Interviewer: Which surface of our target, the ribonuclease P protein component from Parachlamydiaceae, does this 75-residue minibinder cover?

The target sequence is: MRYSFSKLFRLRKRYQFQKFTHSSKRLIGRWITIEIVPNPLQMTRLGITVTKRYGKAHDRNRFKRITREAFRYCQSSLPLGQDLNVKPRVNAKQATSLDIYMDLIKLLSTNHHERGT

The starting binder is: GPVNLDEFSPSDLERLRIAILRGLEMAKDPDLDQDVIFLIKLSNGDLLVVWMIDDGEDDDGPNFTLTMKIIPKQQ

Predicted structure:
């Protein structure tokens, strides 16, 4: 399903996603970084965020695509109640979706462990 | 198969509504490219996954594709 929306609303709410930076836990993998902020909503919000400095449009779209693919493999096991922001490290242009997946399970196992498995 | 919103409880619809509004509240920084994914535990225990993928922009503003899938509860 596809939607079209006015830009007016979005310009007034810029950077709400970036509020992670003040109270976030930062996890650094081989290919990605993850910022984590707890939320009270019994849902998890994941942002895949790529700066323009990372590369050209096809590079940024590829990173988002392989990261979405990696999340499909582990999404059901992610803890709920957190906002996540995933960003590429500079070497991520050489990564595959499997590489991103391995980083995800490695980094997020700390949150799984902390939830008392 | 497609997700049928008519089968959601009122509280699950409200949580989905909140997730979509939070996704729409993010301003598009011209220096950033973003996709947003929500994971929502429904009242029946199932996991709802919502993908908001940026489709680019037309004369009416930015567009996105919203895709939803239910993963049955199994731990």

Designer: It covers an exposed strand edge and the neighbouring helices. The binder's first strand pairs with the target's backbone from Thr44 to Val50, while its helix and other strands rest on either side. These structures, and all the binding outcomes, are computed rather than measured.

Interviewer: Is binding to the target diminished in the L21D variant?

Designer: No, it is predicted to be enhanced, and this becomes the running best. Leu21, in the binder's helix, only grazes target Phe9, and Asp21 has no lasting contact. The binder shifts position, so local contacts don't explain the gain.

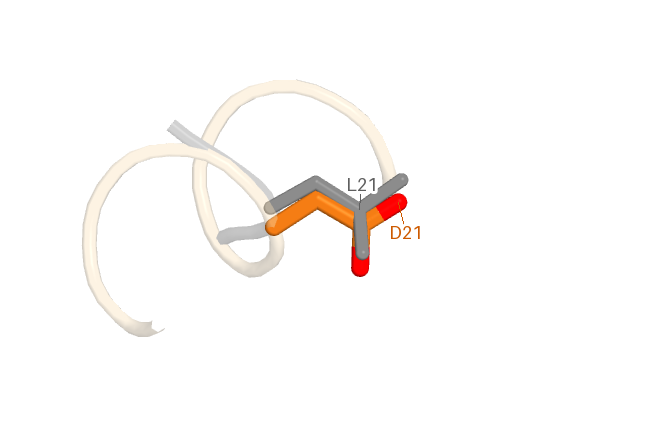
L21D, with the old binder laid onto the new pose, the old side chain gray and the new orange; target residues, blue in close-ups, are too distant to appear. Here and below, any dashes link polar atoms that lie close in one sampled model; the description keeps to bonds found in a majority of the models.

Interviewer: How would you characterise the impact of L47D on the bound state?

Designer: The modelled bound state is greatly destabilised, so Leu47 stays. On the binder's second strand it rests against target Ser76, whereas the aspartate variant has no reliable placement. A charge may be costly where the interface shields it from water.

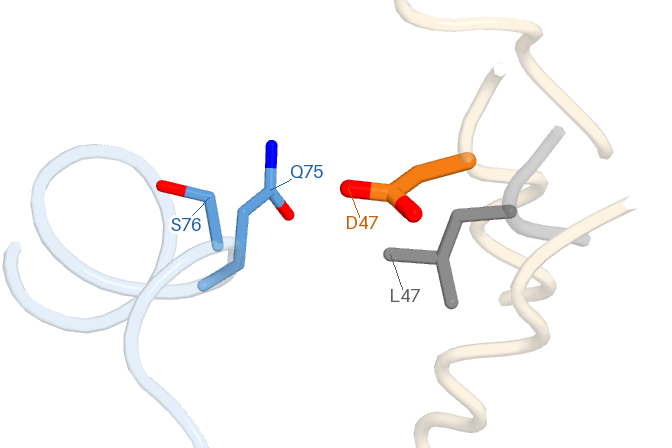
L47D beside target Gln75 and Ser76.

Interviewer: Tell me whether K28L leaves binding better or worse than the running best.

Designer: Far worse, by prediction, and it is dropped. Lys28 in the binder's helix has no steady partner. Leucine reaches target Phe9, but binder Trp51 loses its packing on target Arg72. A new hydrophobic contact need not improve the whole interface.

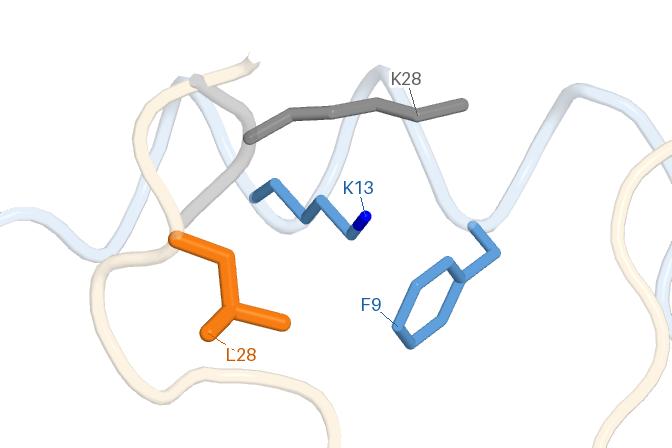
K28L with target Phe9 and Lys13, the old binder laid onto the new pose.

Interviewer: True or false: with L39P, the binder no longer binds as well as the running best.

Designer: True, it is predicted to bind far less well, so Leu39 stays. In the binder's first strand, it forms a backbone hydrogen bond with target Thr44 and packs against that residue, Leu46, Gln75 and Leu78. With proline, no convincing complex emerges. Proline lacks an amide hydrogen and restricts the backbone, which probably disrupts strand pairing.

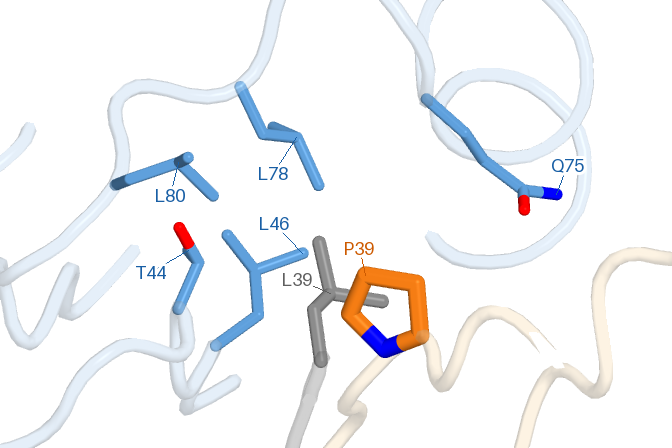
L39P among target Thr44, Leu46, Gln75, Leu78 and Leu80.

Interviewer: Should I expect R22W with D54K to boost binding?

Designer: Yes, a boost is predicted, and both carry forward. In the binder's helix, Arg22 touches target Leu41 and forms a salt bridge with Asp83, but lies near the target's like-charged Arg45. In a shifted pose, Trp22 spreads across target Phe17, Phe20, Arg45, Leu46 and Asp83. On the second strand, binder Asp54 skims target Lys13, while Lys54 has no regular partner. Broader packing and less repulsion plausibly help, though neither mutation is tested alone.

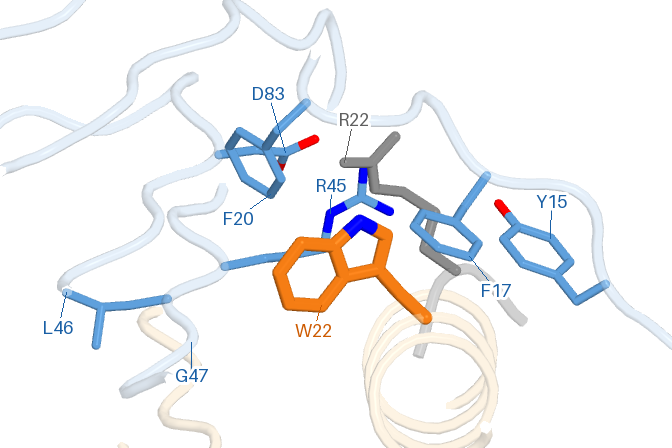
R22W with target residues including Phe17, Phe20, Arg45 and Asp83.

Interviewer: Does the variant with Q34Y and F64S show enhanced affinity over the running best?

Designer: No, predicted affinity is comparable, and neither is kept. The binder's first-strand Gln34 hydrogen-bonds to target Thr49, which tyrosine only brushes. On its third strand, Phe64 lightly touches target Tyr3 and Phe5, while serine settles against Phe5. The changes could be individually harmless or could cancel.

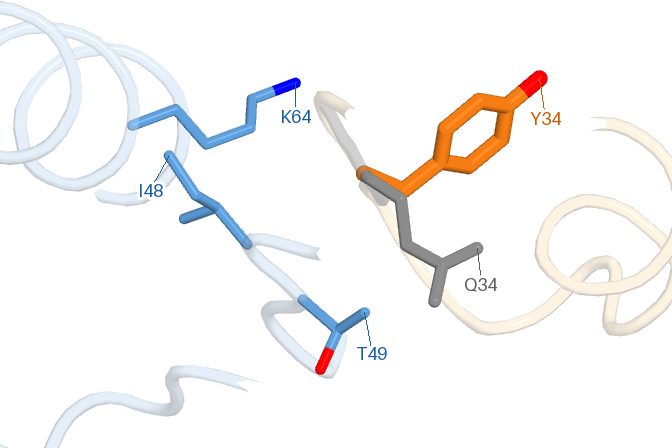
Q34Y near target Ile48, Thr49 and Lys64.

Interviewer: Is binding diminished in the D31E variant?

Designer: No, it is predicted to be about the same, and the running best stands. Asp31, in a binder loop, makes a backbone hydrogen bond with target Lys52. Glutamate only grazes target Val50, Thr51 and Lys52, so that bond appears dispensable.

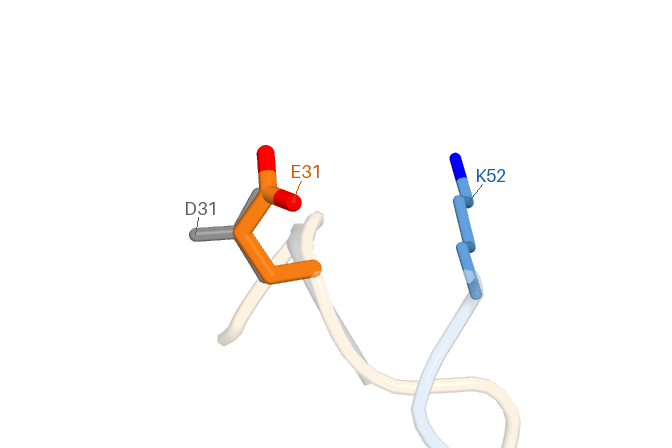
D31E beside target Lys52.

Interviewer: How would you characterise the impact of L24P with D31S?

Designer: The computed bound state is severely destabilised, and both are discarded. Binder Leu24 ordinarily lies against target Phe9, and binder Asp31 bonds to target Lys52, but this variant cannot be placed with confidence. Proline distorting the binder's helix is a likely cause, though the serine may contribute.

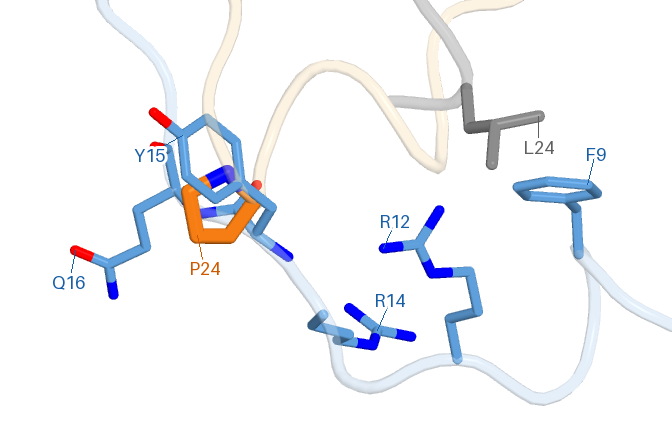
L24P, with the variant laid onto the earlier design's pose, near target Phe9, Arg12 and Tyr15.

Interviewer: Tell me whether D33K with D35W leaves binding better or worse.

Designer: Much worse in the prediction, so both aspartates remain. On the binder's first strand, Asp33 forms salt bridges with target Arg60 and Lys64, and Asp35 with target Lys64 and Arg68. Lys33 makes only glancing contact, while Trp35 packs against target Ile48, Lys64 and Arg68. The salt bridges vanish, as do backbone bonds to target Val50 and Ile48. This positive patch seems to need acidic partners, though the two effects can't be separated.

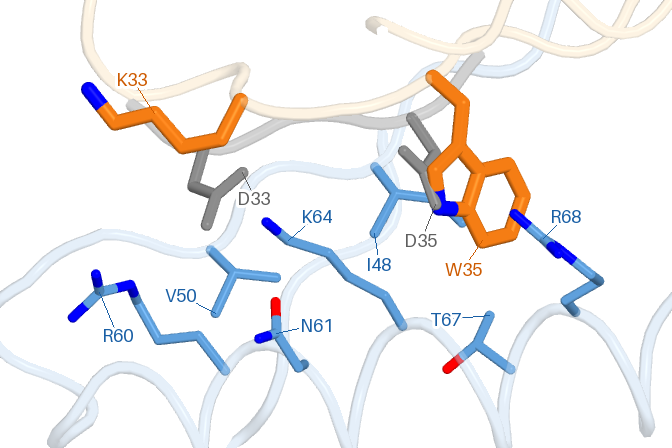
D33K and D35W with target Ile48, Val50, Arg60, Lys64 and Arg68.

Interviewer: True or false: with F64L, the binder no longer binds as well as the running best.

Designer: True, it is expected to bind less well, and Phe64 stays. Either side chain merely skims target Tyr3 and Phe5, so local contacts don't explain it. Elsewhere, the binder's helix gains packing on target Leu41 and Met43, while its Trp22 loses target Leu46 and Asp83, possibly a poor exchange.

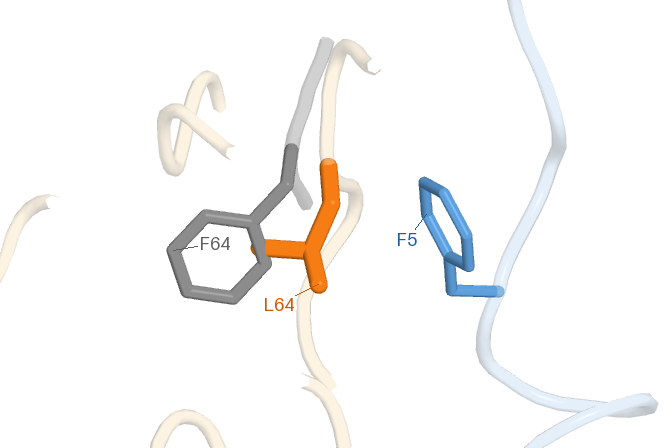
F64L beside target Phe5.

Interviewer: Should I expect V36F to boost binding?

Designer: Yes, a large boost is predicted, making this the running best. Val36, on the binder's first strand, scarcely reaches target Leu46 and Gly47, whereas phenylalanine lies against Gly47. Glycine has no side chain, so the ring probably fills the space above it. Binder Ala19 also gains contact with target Arg45, and binder Ile37 with target Arg68.

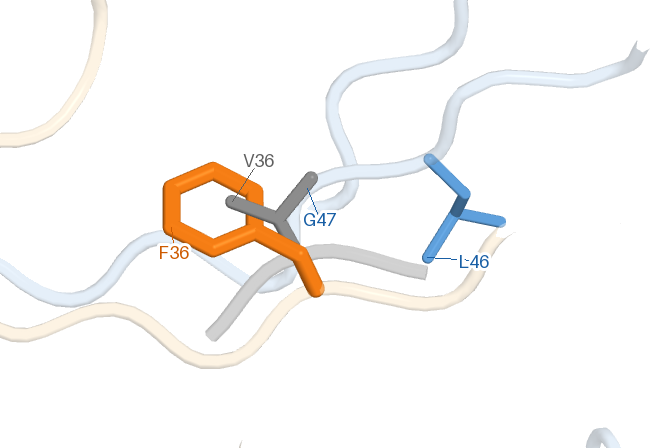
V36F with target Leu46 and Gly47.

Interviewer: Does the L47V variant show enhanced affinity over the running best?

Designer: No, computed affinity is comparable, and it isn't adopted. Valine gives up leucine's contact with target Ser76. The pose shifts, with binder Asp21 gaining a salt bridge to target Arg12 and binder Trp22 leaving target Phe17. This suggests that L47D suffers from its charge more than from losing the Ser76 contact.

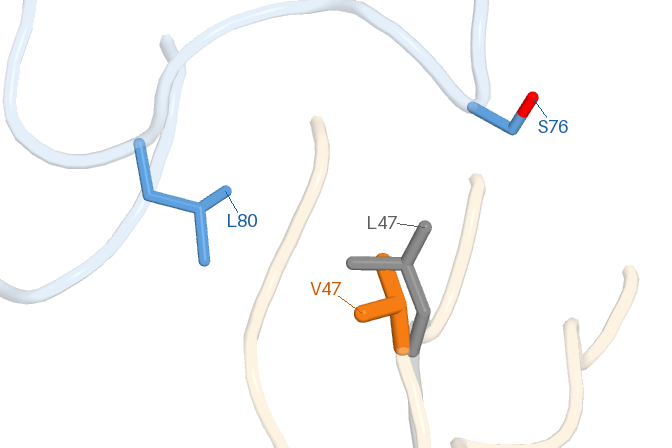
L47V near target Ser76 and Leu80.

Interviewer: Is binding diminished in the L39Y variant?

Designer: No, modelled binding is about level, and the running best stands. Like leucine, tyrosine bonds to the backbone of target Thr44 and packs against target Gln75 and Leu78, although contact with target Phe71 goes. Set beside L39P, this suggests that strand pairing matters more than the exact side chain.

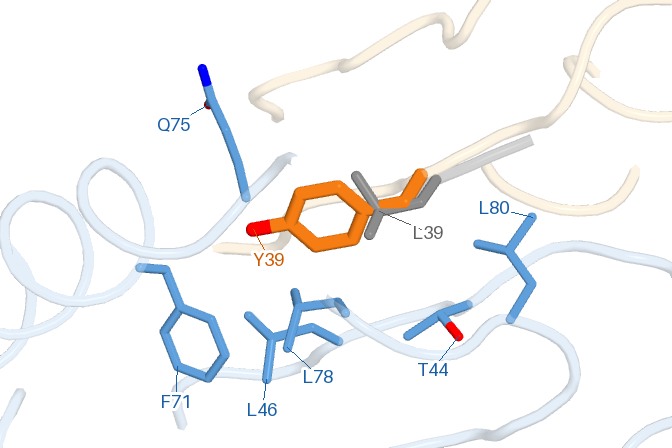
L39Y among target Thr44, Phe71, Gln75 and Leu78.

Interviewer: How would you characterise the impact of R15A on the bound state?

Designer: The predicted bound state is essentially as stable, and the mutation isn't kept. Arg15, in the binder's helix, hydrogen-bonds to the backbone of target Gln42 and leans on target Met43. Alanine retains just a faint touch on Met43, so those contacts apparently add little.

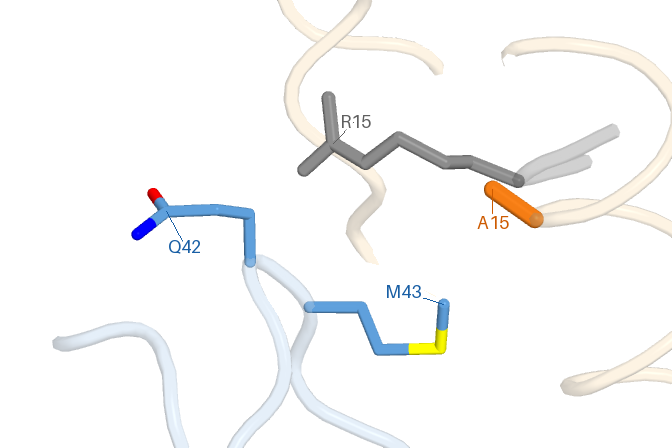
R15A beside target Gln42 and Met43.

Interviewer: Tell me whether A27D with K41V leaves binding better or worse.

Designer: Worse, as modelled, so neither carries forward. Position 27 in the binder's helix has no persistent contact either way. Its first-strand Lys41 rests on target Leu80, which valine hardly reaches, and binder Ile37 loses target Arg68. Lysine's long hydrocarbon stem may supply useful packing, but either mutation could be responsible.

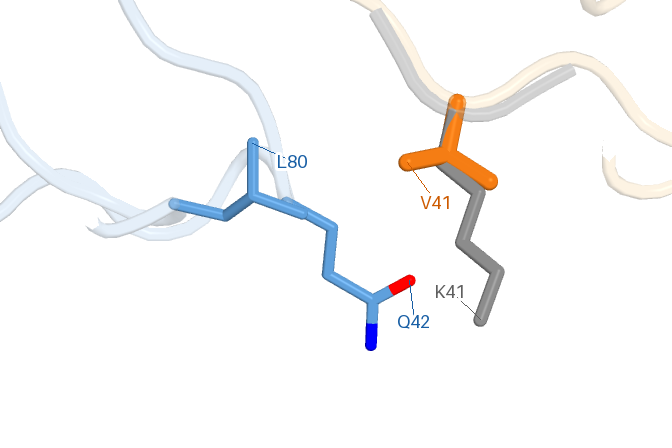
K41V near target Gln42 and Leu80.

Interviewer: True or false: with L24R and K28A, the binder no longer binds as well.

Designer: False, it is predicted to bind about as well, and the running best is unchanged. Binder Leu24 now contacts target Phe5, Leu8 and Phe9, and arginine keeps both phenylalanines. Binder Lys28 now touches target Phe9 but sits near the target's positive Arg12, while alanine does neither. Reduced repulsion might offset reduced packing.

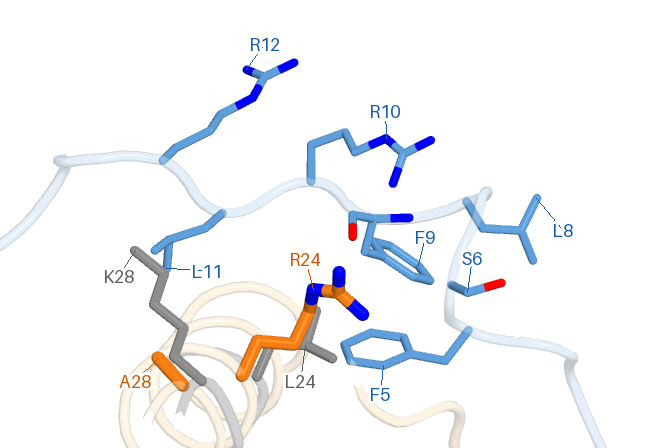
L24R and K28A with target Phe5, Leu8, Phe9 and Arg12.

Interviewer: Should I expect N63E to boost binding?

Designer: No, expect no real change, so Asn63 stays. On the binder's third strand it only brushes the target from Arg2 to Phe5, and glutamate finds no stable partner there.

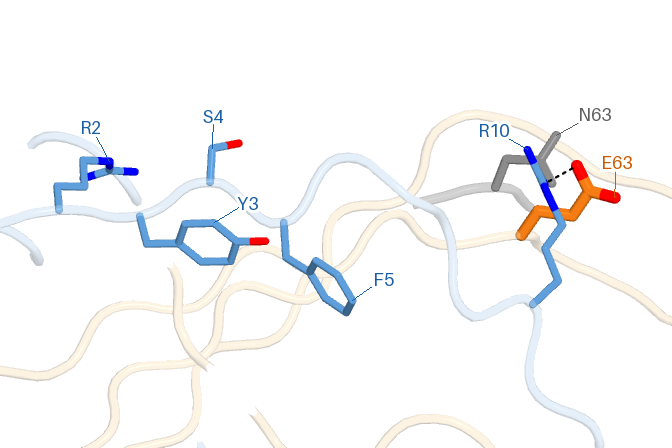
N63E near target Arg2, Tyr3, Ser4, Phe5 and Arg10.

Interviewer: Which design ranks highest overall?

Designer: The one carrying L21D, R22W, D54K and V36F. It is predicted to bind far better than the start, with a confidently modelled interface.

Its sequence is: GPVNLDEFSPSDLERLRIAIDWGLEMAKDPDLDQDFIFLIKLSNGDLLVVWMIKDGEDDDGPNFTLTMKIIPKQQ

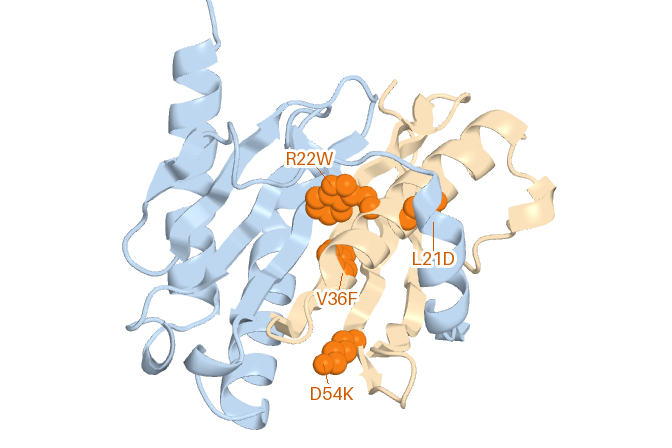
The whole final complex, with the target pale blue, the binder pale orange and side chains that differ from the start as orange spheres.

Interviewer: So what does this target want from a binder?

Designer: The predictions favour an intact first strand, with binder positions 33, 35, 37 and 39 paired to the target's backbone. Along it, they favour acidic side chains at 33 and 35 facing target Arg60, Lys64 and Arg68, an aromatic ring at 36 over target Gly47, and leucine or tyrosine at 39. In the binder's helix, they favour aspartate at 21 and a tryptophan at 22 against target Phe17, Phe20 and Arg45, though that tryptophan is assessed only alongside binder Lys54.

Binder positions 15, 31 and 63 look more forgiving. The predictions argue against proline in the pairing strand and probably the helix, aspartate at 47, and replacing the acidic pair. They also disfavour leucine at 28 or 64 and the combination of A27D and K41V. Added hydrophobic bulk seems most useful where it fits an open surface and leaves the strand pairing and its salt bridges intact.